Substitutions in a nanobody designed against LYR motif-containing protein 2

The target was LYR motif-containing protein 2 from Embryophyta, possibly a single domain of it.

Target sequence: MDLQGFLLRARVLKLYRQALRAARKAPHDSRAELKQVIRQEMETNRDCKDRQKIRFLISEGTERLKGLTEMLGMQGHC

Starting nanobody (VHH), numbered sequentially along the chain like the target: QVQLQESGGGLVQAGGSLRLSCAASGRTFAILVYGWYRQAPGKERELVATINIVGGPNYADSVRGRFTIARDNAKNTVYLQMNSLNPEDTAVYYCNARIFGLFSTHPHDYWGQGTQVTVSS

Computed backbone of the complex, before any changes:
């Protein structure tokens, strides 16, 4: 595996880890459900080898994680 | 992948109340936001209310104070309590569900078939 492939894989793993961490902030009744979705998407994309497609998916996933995090942070409003 | 079934529509007198229900099936475990939308004849579909996964509601100005949205995640159901109805509330009401997808490129919005609400004067 070349350096570029290693770095892309590391970014994917970091994104999944961040998404699972965000899911822990969800209401108790929804946490397991969100984690399941994230794990299923990880499994679905595990075998993707197209680096341009992987970069696109990372960019889209980053935006989707930002939206989820913002929604979950609204619980803390006073 | 998500199926939505509305119920509770019908004919009601002005000043009356109705409660709409929307039962979700399929991949309901990923629904972040439920919404109610409505479309009157000759008008564009408009947002009525949303409720997010943490229970935060949002309402269109035209229904604020009269309508209440609630979700019951155990039953995979969202409700719209409509009070103080007037003829301008007459429309087809649609349930919407937005699901979370981190990498997915398929549609994240799912719609019900709609239920007619008619308010007579």
């Amino acid at each position: 595996m070349d350096l570029q492939g290693f770095l892309l894989r590391a970014r994917v793993l970091k994104l999944y880890r961040q998404a699972l961490r965000a899911a822990r902030k969800a209401p108790h009744d929804s946490r397991a459900e969100l984690k399941q979705v994230i794990r299923q998407e990880m499994e679905t994309n595990r075998d993707c080898k197209d680096r341009q497609k992987i970069r696109f998916l990372i960019s889209e996933g980053t935006e989707r994680l930002k939206g989820l995090t913002e929604m979950l942070g609204m619980q803390g409003h006073c | 992948q998500v199926q939505l079934q509305e119920s509770g529509g019908g004919l009601v007198q002005a000043g009356g109340s109705l409660r709409l229900s929307c039962a979700a099936s399929g991949r309901t475990f990923a629904i972040l936001v439920y919404g109610w939308y409505r479309q009157a004849p000759g008008k564009e579909r408009e947002l009525v209310a949303t409720i997010n996964i943490v229970g935060g509601p949002n309402y269109a100005d035209s229904v604020r104070g009269r309508f209440t949205i609630a979700r019951d995640n155990a039953k995979n159901t969202v409700y719209l309590q409509m009070n103080s109805l007037n003829p301008e509330d007459t429309a087809v009401y649609y349930c919407n569900a937005r699901i979370f997808g981190l990498f997915s490129t398929h549609p994240h919005d799912y719609w019900g078939q709609g239920t007619q609400v008619t308010v007579s004067s």

All structures and changes in binding were computational predictions, and none was checked by experiment.

The first variant changed binder Asn52 to Trp and Ile53 to Val in CDR2, and Gly101 to Asp in CDR3. Asn52 had rested against target Met71, Ile53 against Ser30 and Met71, and the Gly101 backbone had hydrogen-bonded to Arg64. The combination was predicted to be strongly deleterious, and the starting sequence remained the working design. No reliable pose emerged. Crowding by the indole, or repulsion between the aspartate and nearby target Glu41, may have contributed.

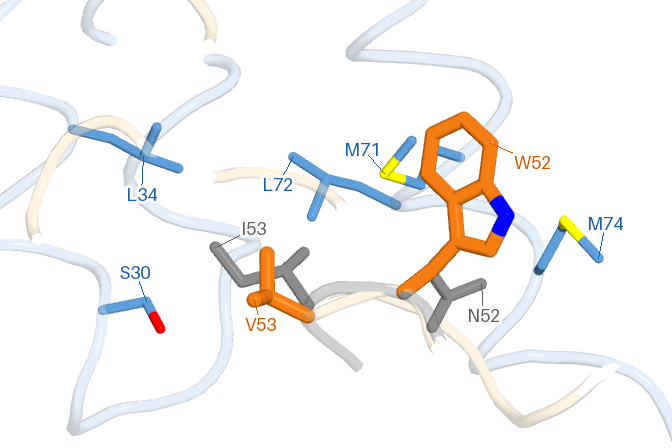
Binder Ile53 to Val and Asn52 to Trp, laid onto the earlier design's pose near target Ser30, Leu34 and Met71, with old side chains gray, new ones orange and target residues blue. The close-ups each come from a single predicted structure, whose polar contacts are dashed; the discussion ignores those that don't recur across predictions.

Next, binder Val33 to Phe in CDR1 was combined with Asn52 to Lys and Gly101 to Ser. Val33, like Asn52, had touched target Met71, while Gly101 had bonded to Arg64. Predicted binding was weaker. This variant also could not be placed with confidence, although an aromatic ring and a charged side chain may have fitted poorly together around the methionine.

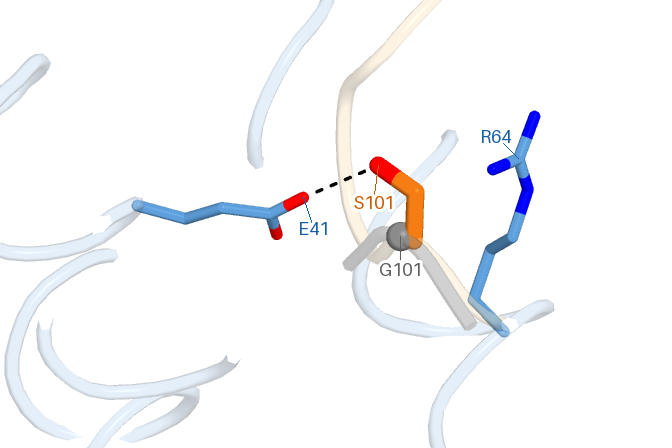
Binder Gly101 to Ser, beside target Glu41 and Arg64.

Binder Phe29 to Ser and Leu102 to Ile were then tested together. Phe29, in CDR1, had lain against target Glu33 and Val37. Leu102, in CDR3, had contacted Tyr16, Gly61 and Leu65, with a backbone hydrogen bond to Glu41. The pair was predicted to be beneficial and was carried into the working design. Ser29 still touched Glu33. Ile102 kept the bond, exchanged Tyr16 for Leu15, Ala19 and Arg64, and stayed against Gly61 and Leu65, while binder Phe103 gained packing on target Glu41 and Met42. The β-branched side chain may have seated the loop better between the helices, but its effect was not separated from that of Ser29.

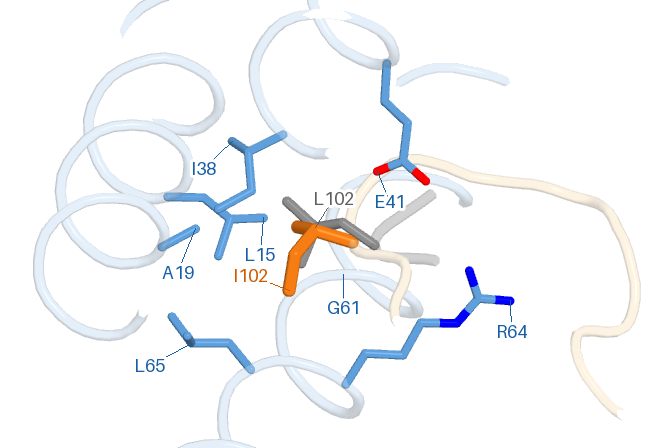
Binder Leu102 to Ile, among target Leu15, Ala19, Glu41, Gly61 and Leu65.

Another variant changed binder Ile102 to Gly, removing that hydrophobic side chain, and Ser104 to Trp, where the backbone had bonded to target Arg64. It ranked far lower. The pose shifted, with Trp104 lying against target Glu41, Met42, Leu57 and Gly61 and Gly102 only grazing the surface. Binder Phe103 lost target Leu15, Tyr16 and Glu41, suggesting that the tryptophan displaced the loop without making up for the missing isoleucine.

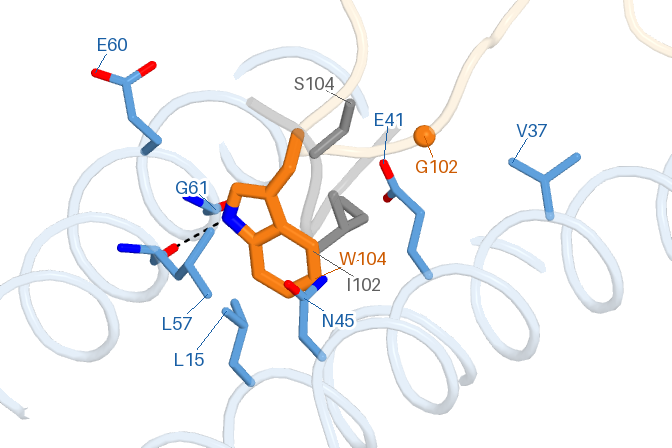
Binder Ser104 to Trp and Ile102 to Gly, near target Glu41, Leu57 and Gly61.

Binder Asn52 to Leu, beside target Met71, was tried with Phe100 to Tyr and Thr105 to Tyr in CDR3. Phe100 had nestled among target Leu34, Val37, Ile38 and Leu68, and Thr105 had touched Phe56 and Leu57. These substitutions were predicted to destabilize the complex greatly. No dependable pose was found, though a hydroxyl at position 100 could have been costly in such nonpolar surroundings.

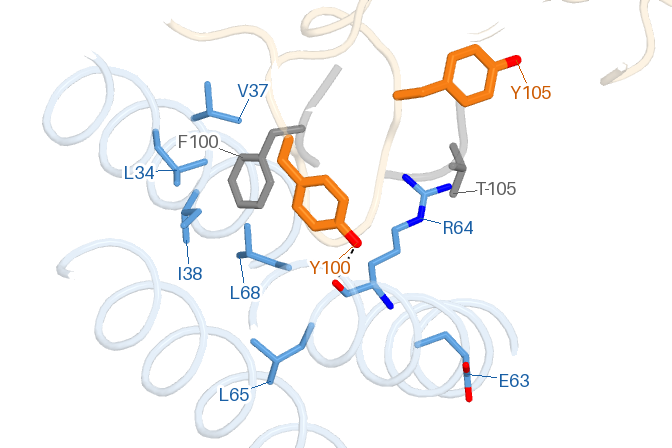
Binder Phe100 to Tyr and Thr105 to Tyr, with target Leu34, Ile38, Arg64 and Leu68.

Binder Phe100 to Trp and Ile102 to Glu altered the side chains facing target Leu34, Ile38 and Leu68 and target Leu15, Ala19 and Leu65, respectively. Together they were predicted to be highly damaging. The binding geometry was again uncertain. Burying a carboxylate near target Glu41 would probably be unfavorable, and the larger ring may not have fitted.

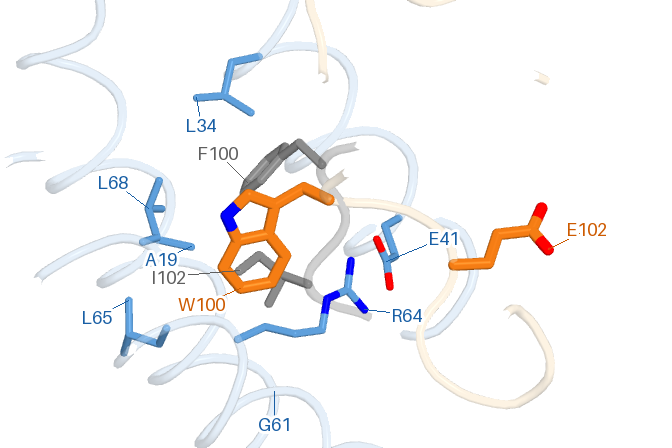
Binder Phe100 to Trp and Ile102 to Glu, near target Leu34, Glu41, Leu65 and Leu68.

The next variant combined binder Gly56 to Asn in CDR2 with Gly101 to Arg and His108 to Tyr in CDR3. Gly56 had made no persistent contact, Gly101 had by now only brushed target Val37, Glu41 and Arg64, and His108 had hydrogen-bonded to Arg64. Predicted binding was stronger, and all three substitutions were retained. Arg101 formed a salt bridge with Glu41, Tyr108 lay against Arg64, and Asn56 stayed clear of the target. Binder Ile102 gained target Ile38 while leaving Leu15, Ala19 and Arg64. Charge pairing and an aromatic ring against arginine were both plausible contributors, though neither was tested alone.

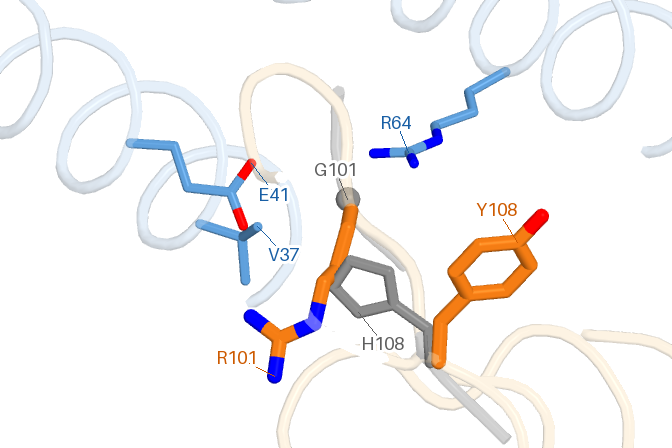
Binder Gly101 to Arg and His108 to Tyr, with target Val37, Glu41 and Arg64.

Binder Ser29 to Leu and Tyr34 to Met, both in CDR1, accompanied the reversion of Ile102 to Leu. Ser29 had skimmed target Glu33 and Val37, Tyr34 had no regular partner, and Ile102 had contacted Ile38 and Gly61 and bonded to Glu41. This variant ranked much lower. Neither CDR1 replacement engaged the target, and Leu102 traded Ile38 for Ala19. Binder Phe103 lost target Tyr16 and its backbone bond to Asn45. This was consistent with a preference for isoleucine at 102, although the CDR1 changes could also have been responsible.

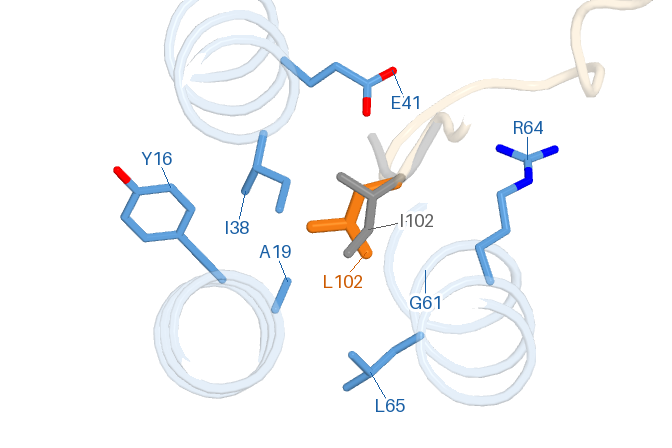
Binder Ile102 to Leu, among target Ala19, Ile38, Glu41 and Gly61.

Binder Asp109 to Ser changed a CDR3 residue with no lasting target contact. The substitution was predicted to be deleterious. Ser109 made no contact either, but binder Phe100 lost target Val37, and the backbone bond from binder Ser104 to target Arg64 disappeared. The aspartate may have helped to hold the loop in shape.

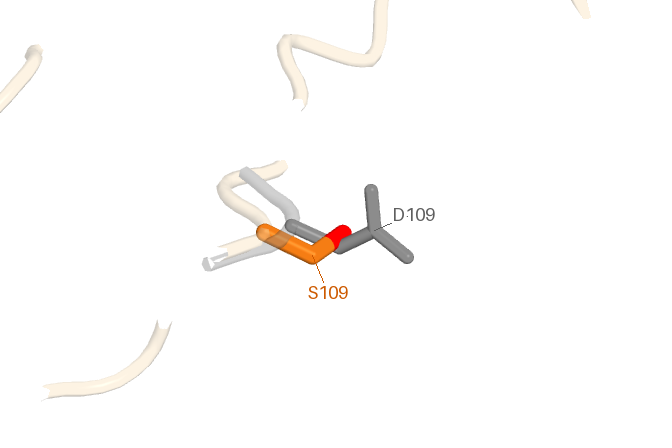
Binder Asp109 to Ser, with no target residue close enough to be drawn.

Binder Ile53 to Tyr replaced the CDR2 side chain lying against target Ser30 and Met71. On its own, it was predicted to destabilize the complex severely. The variant had no trustworthy pose, and the ring was probably too large to sit as the isoleucine had.

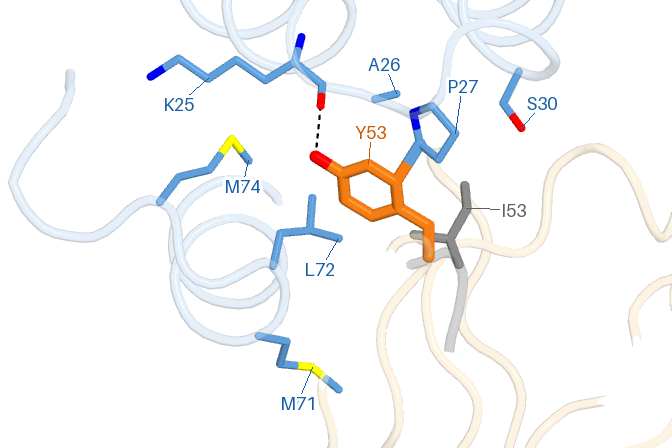
Binder Ile53 to Tyr, near target Pro27, Ser30, Met71 and Leu72.

Binder Phe103 to Ile was paired with Tyr108 to Trp. Phe103 had packed against target Leu15, Tyr16, Glu41 and Met42, with backbone bonds to Glu41 and Asn45, and Tyr108 had rested on Arg64. Predicted binding was much weaker. Ile103 preserved the bonds and the Tyr16 contact but otherwise turned toward Leu57 and Ile58. Trp108 did not engage the target, and the Arg101 salt bridge was lost. Both original rings appeared to fit their sites better than the replacements.

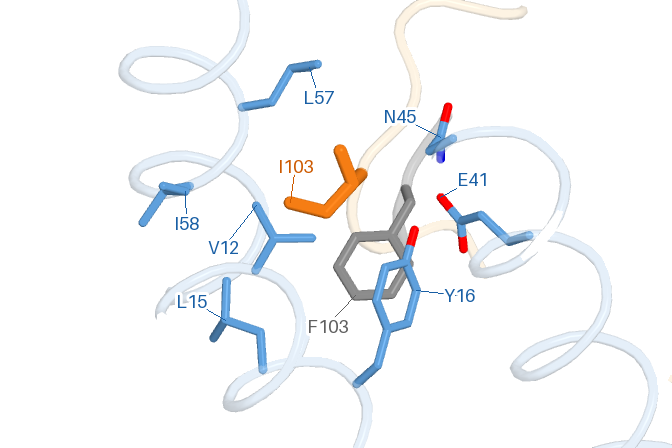
Binder Phe103 to Ile, among target Leu15, Tyr16, Leu57 and Ile58.

Binder His106 to Gly removed a CDR3 side chain that had no consistent partner on the target. It was predicted to be advantageous and joined the working design. Gly106 made no contact itself, but binder Ile53 gained target Leu34, binder Phe100 exchanged target Val37 for Arg64, and the binder Ser104 backbone switched from target Arg64 to Glu41. Glycine may have allowed a more comfortable loop conformation. The Arg101 salt bridge disappeared, so it was apparently not essential.

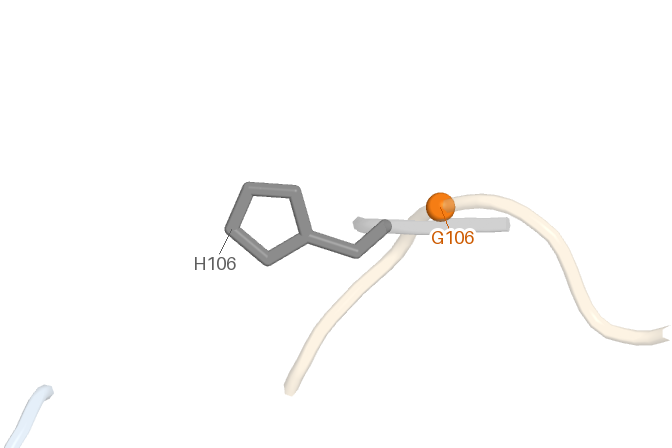
Binder His106 to Gly, with no target residue near enough to be shown.

In CDR2, binder Val54 to Phe enlarged a side chain touching target Pro27 and Leu72. The variant ranked far below the working design. Phe54 kept those partners and reached Gln75, but binder Val33 lost target Met71 and binder Ile53 lost target Leu34. The added bulk probably pushed neighboring residues out of place.

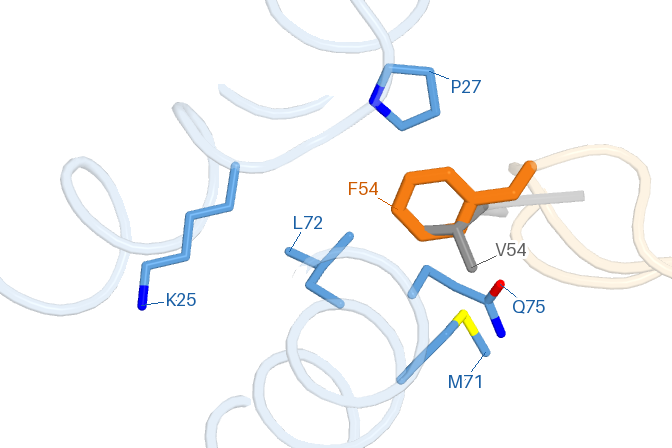
Binder Val54 to Phe, beside target Pro27, Leu72 and Gln75.

Three CDR3 substitutions followed: binder Arg98 to Val, Phe100 to Tyr and Phe103 to Met. Arg98 had no stable target contact, Phe100 had touched target Leu34, Ile38, Arg64 and Leu68, and Phe103 had occupied its site by Leu15, Tyr16, Glu41 and Met42. The set was predicted to be strongly damaging. Val98 stayed away from the target, and Tyr100 lost Ile38. Met103 reached Val12, Leu57 and Ile58 but gave up packing on Glu41 and Met42 and the bond to Asn45. Poorer fit at either phenylalanine site, or altered loop support at 98, could have explained the result.

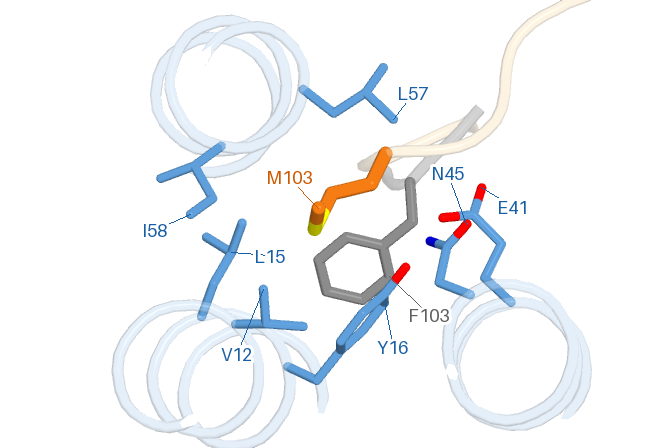
Binder Phe103 to Met, among target Val12, Leu15, Tyr16 and Leu57.

Binder Leu32 to Val, Ile53 to Tyr and Ser104 to Ile were introduced together. Leu32, in CDR1, had touched target Met71, Ile53 had contacted Ser30, Leu34 and Met71, and Ser104 had hydrogen-bonded to Glu41. Predicted binding was far weaker. Val32 still met Met71, whereas Tyr53 left Ser30 and Leu34 for Ala26, Pro27, Leu68 and Leu72. Ile104 touched Glu41 and Thr44 without hydrogen bonding. The tyrosine, already unfavorable alone, and the lost polar interactions were both likely causes.

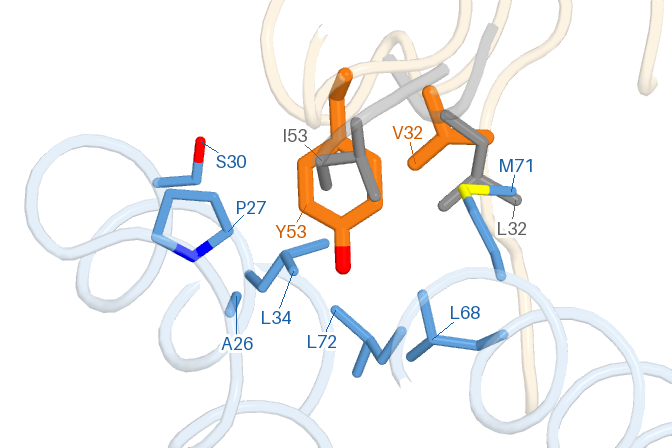
Binder Ile53 to Tyr and Leu32 to Val, near target Pro27, Ser30, Leu34 and Met71.

Binder Arg98 to Pro altered the base of CDR3, which had not regularly touched the target. It was predicted to be highly deleterious. Pro98 made no contact, yet binder Ala30, Ile53 and Asn73 lost their interactions with target Glu33, Leu34 and Ser30, respectively. Removing the arginine may have deprived the loop of internal support, and proline may also have strained the backbone.

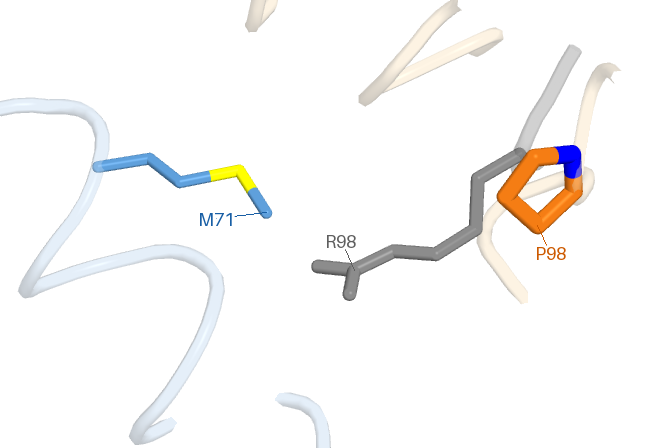
Binder Arg98 to Pro, with target Met71.

Another variant changed binder Ala30 to Val, Leu32 to Met and Phe103 to Gln. Ala30, in CDR1, had lain against target Glu33 and Leu34, Leu32 against Met71, and Phe103 against Leu15, Tyr16, Glu41 and Met42. It ranked much lower. Val30 added Val37 and Met32 kept Met71, but Gln103 interacted only with Glu41. A polar amide was probably a poor substitute for the ring at this largely hydrophobic site.

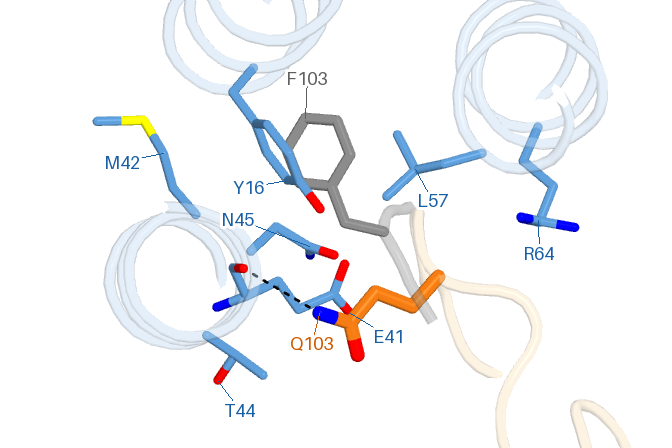
Binder Phe103 to Gln, near target Tyr16, Glu41, Met42 and Asn45.

Binder Leu32 to Met was also examined alone, at the contact with target Met71. It was predicted to destabilize the complex. Met32 additionally reached Leu68 and the Arg101 salt bridge returned, but hydrogen bonds from binder Asn73 to target Ser30 and from the binder Ser104 backbone to target Glu41 were lost. These mixed changes did not clearly explain the outcome.

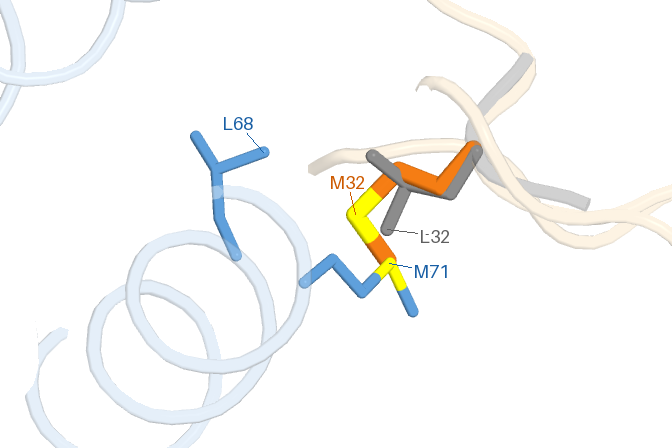
Binder Leu32 to Met, beside target Leu68 and Met71.

The best design carried Phe29 to Ser, Gly56 to Asn, Gly101 to Arg, Leu102 to Ile, His106 to Gly and His108 to Tyr. It ranked far higher than the starting nanobody, and its interface was predicted with confidence.

Final sequence: QVQLQESGGGLVQAGGSLRLSCAASGRTSAILVYGWYRQAPGKERELVATINIVGNPNYADSVRGRFTIARDNAKNTVYLQMNSLNPEDTAVYYCNARIFRIFSTGPYDYWGQGTQVTVSS

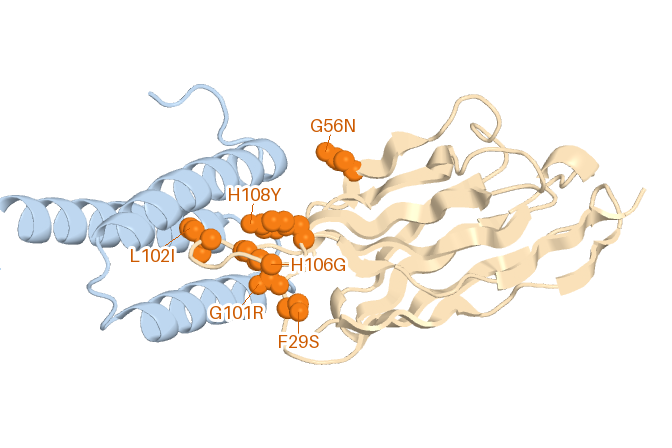
The whole final complex, with the target pale blue, the binder pale orange and side chains that differ from the start shown as orange spheres.

Overall, the predictions favored a hydrophobic CDR3 set against the target's helices: binder Phe100 on target Leu34, Ile38 and Leu68, Ile102 on Ile38 and Gly61, and Phe103 on Leu15, Tyr16 and Met42. Target Glu41 accepted backbone hydrogen bonds from binder positions 102 to 104, with a small polar serine preferred at 104. The favored design also had Arg101, Tyr108 against target Arg64, and a flexible Gly106. Around target Pro27, Met71 and Leu72, the predictions favored the compact aliphatic binder residues Leu32, Val33, Ile53 and Val54, together with Asn52.

Single substitutions argued against aromatic bulk at binder positions 53 and 54, methionine at 32, proline at 98 and serine at 109, even though the last two positions lay off the interface. Combined substitutions argued, less directly, against replacing Asn52, Phe100 or Phe103, and against acidic side chains at 101 or 102, close to target Glu41.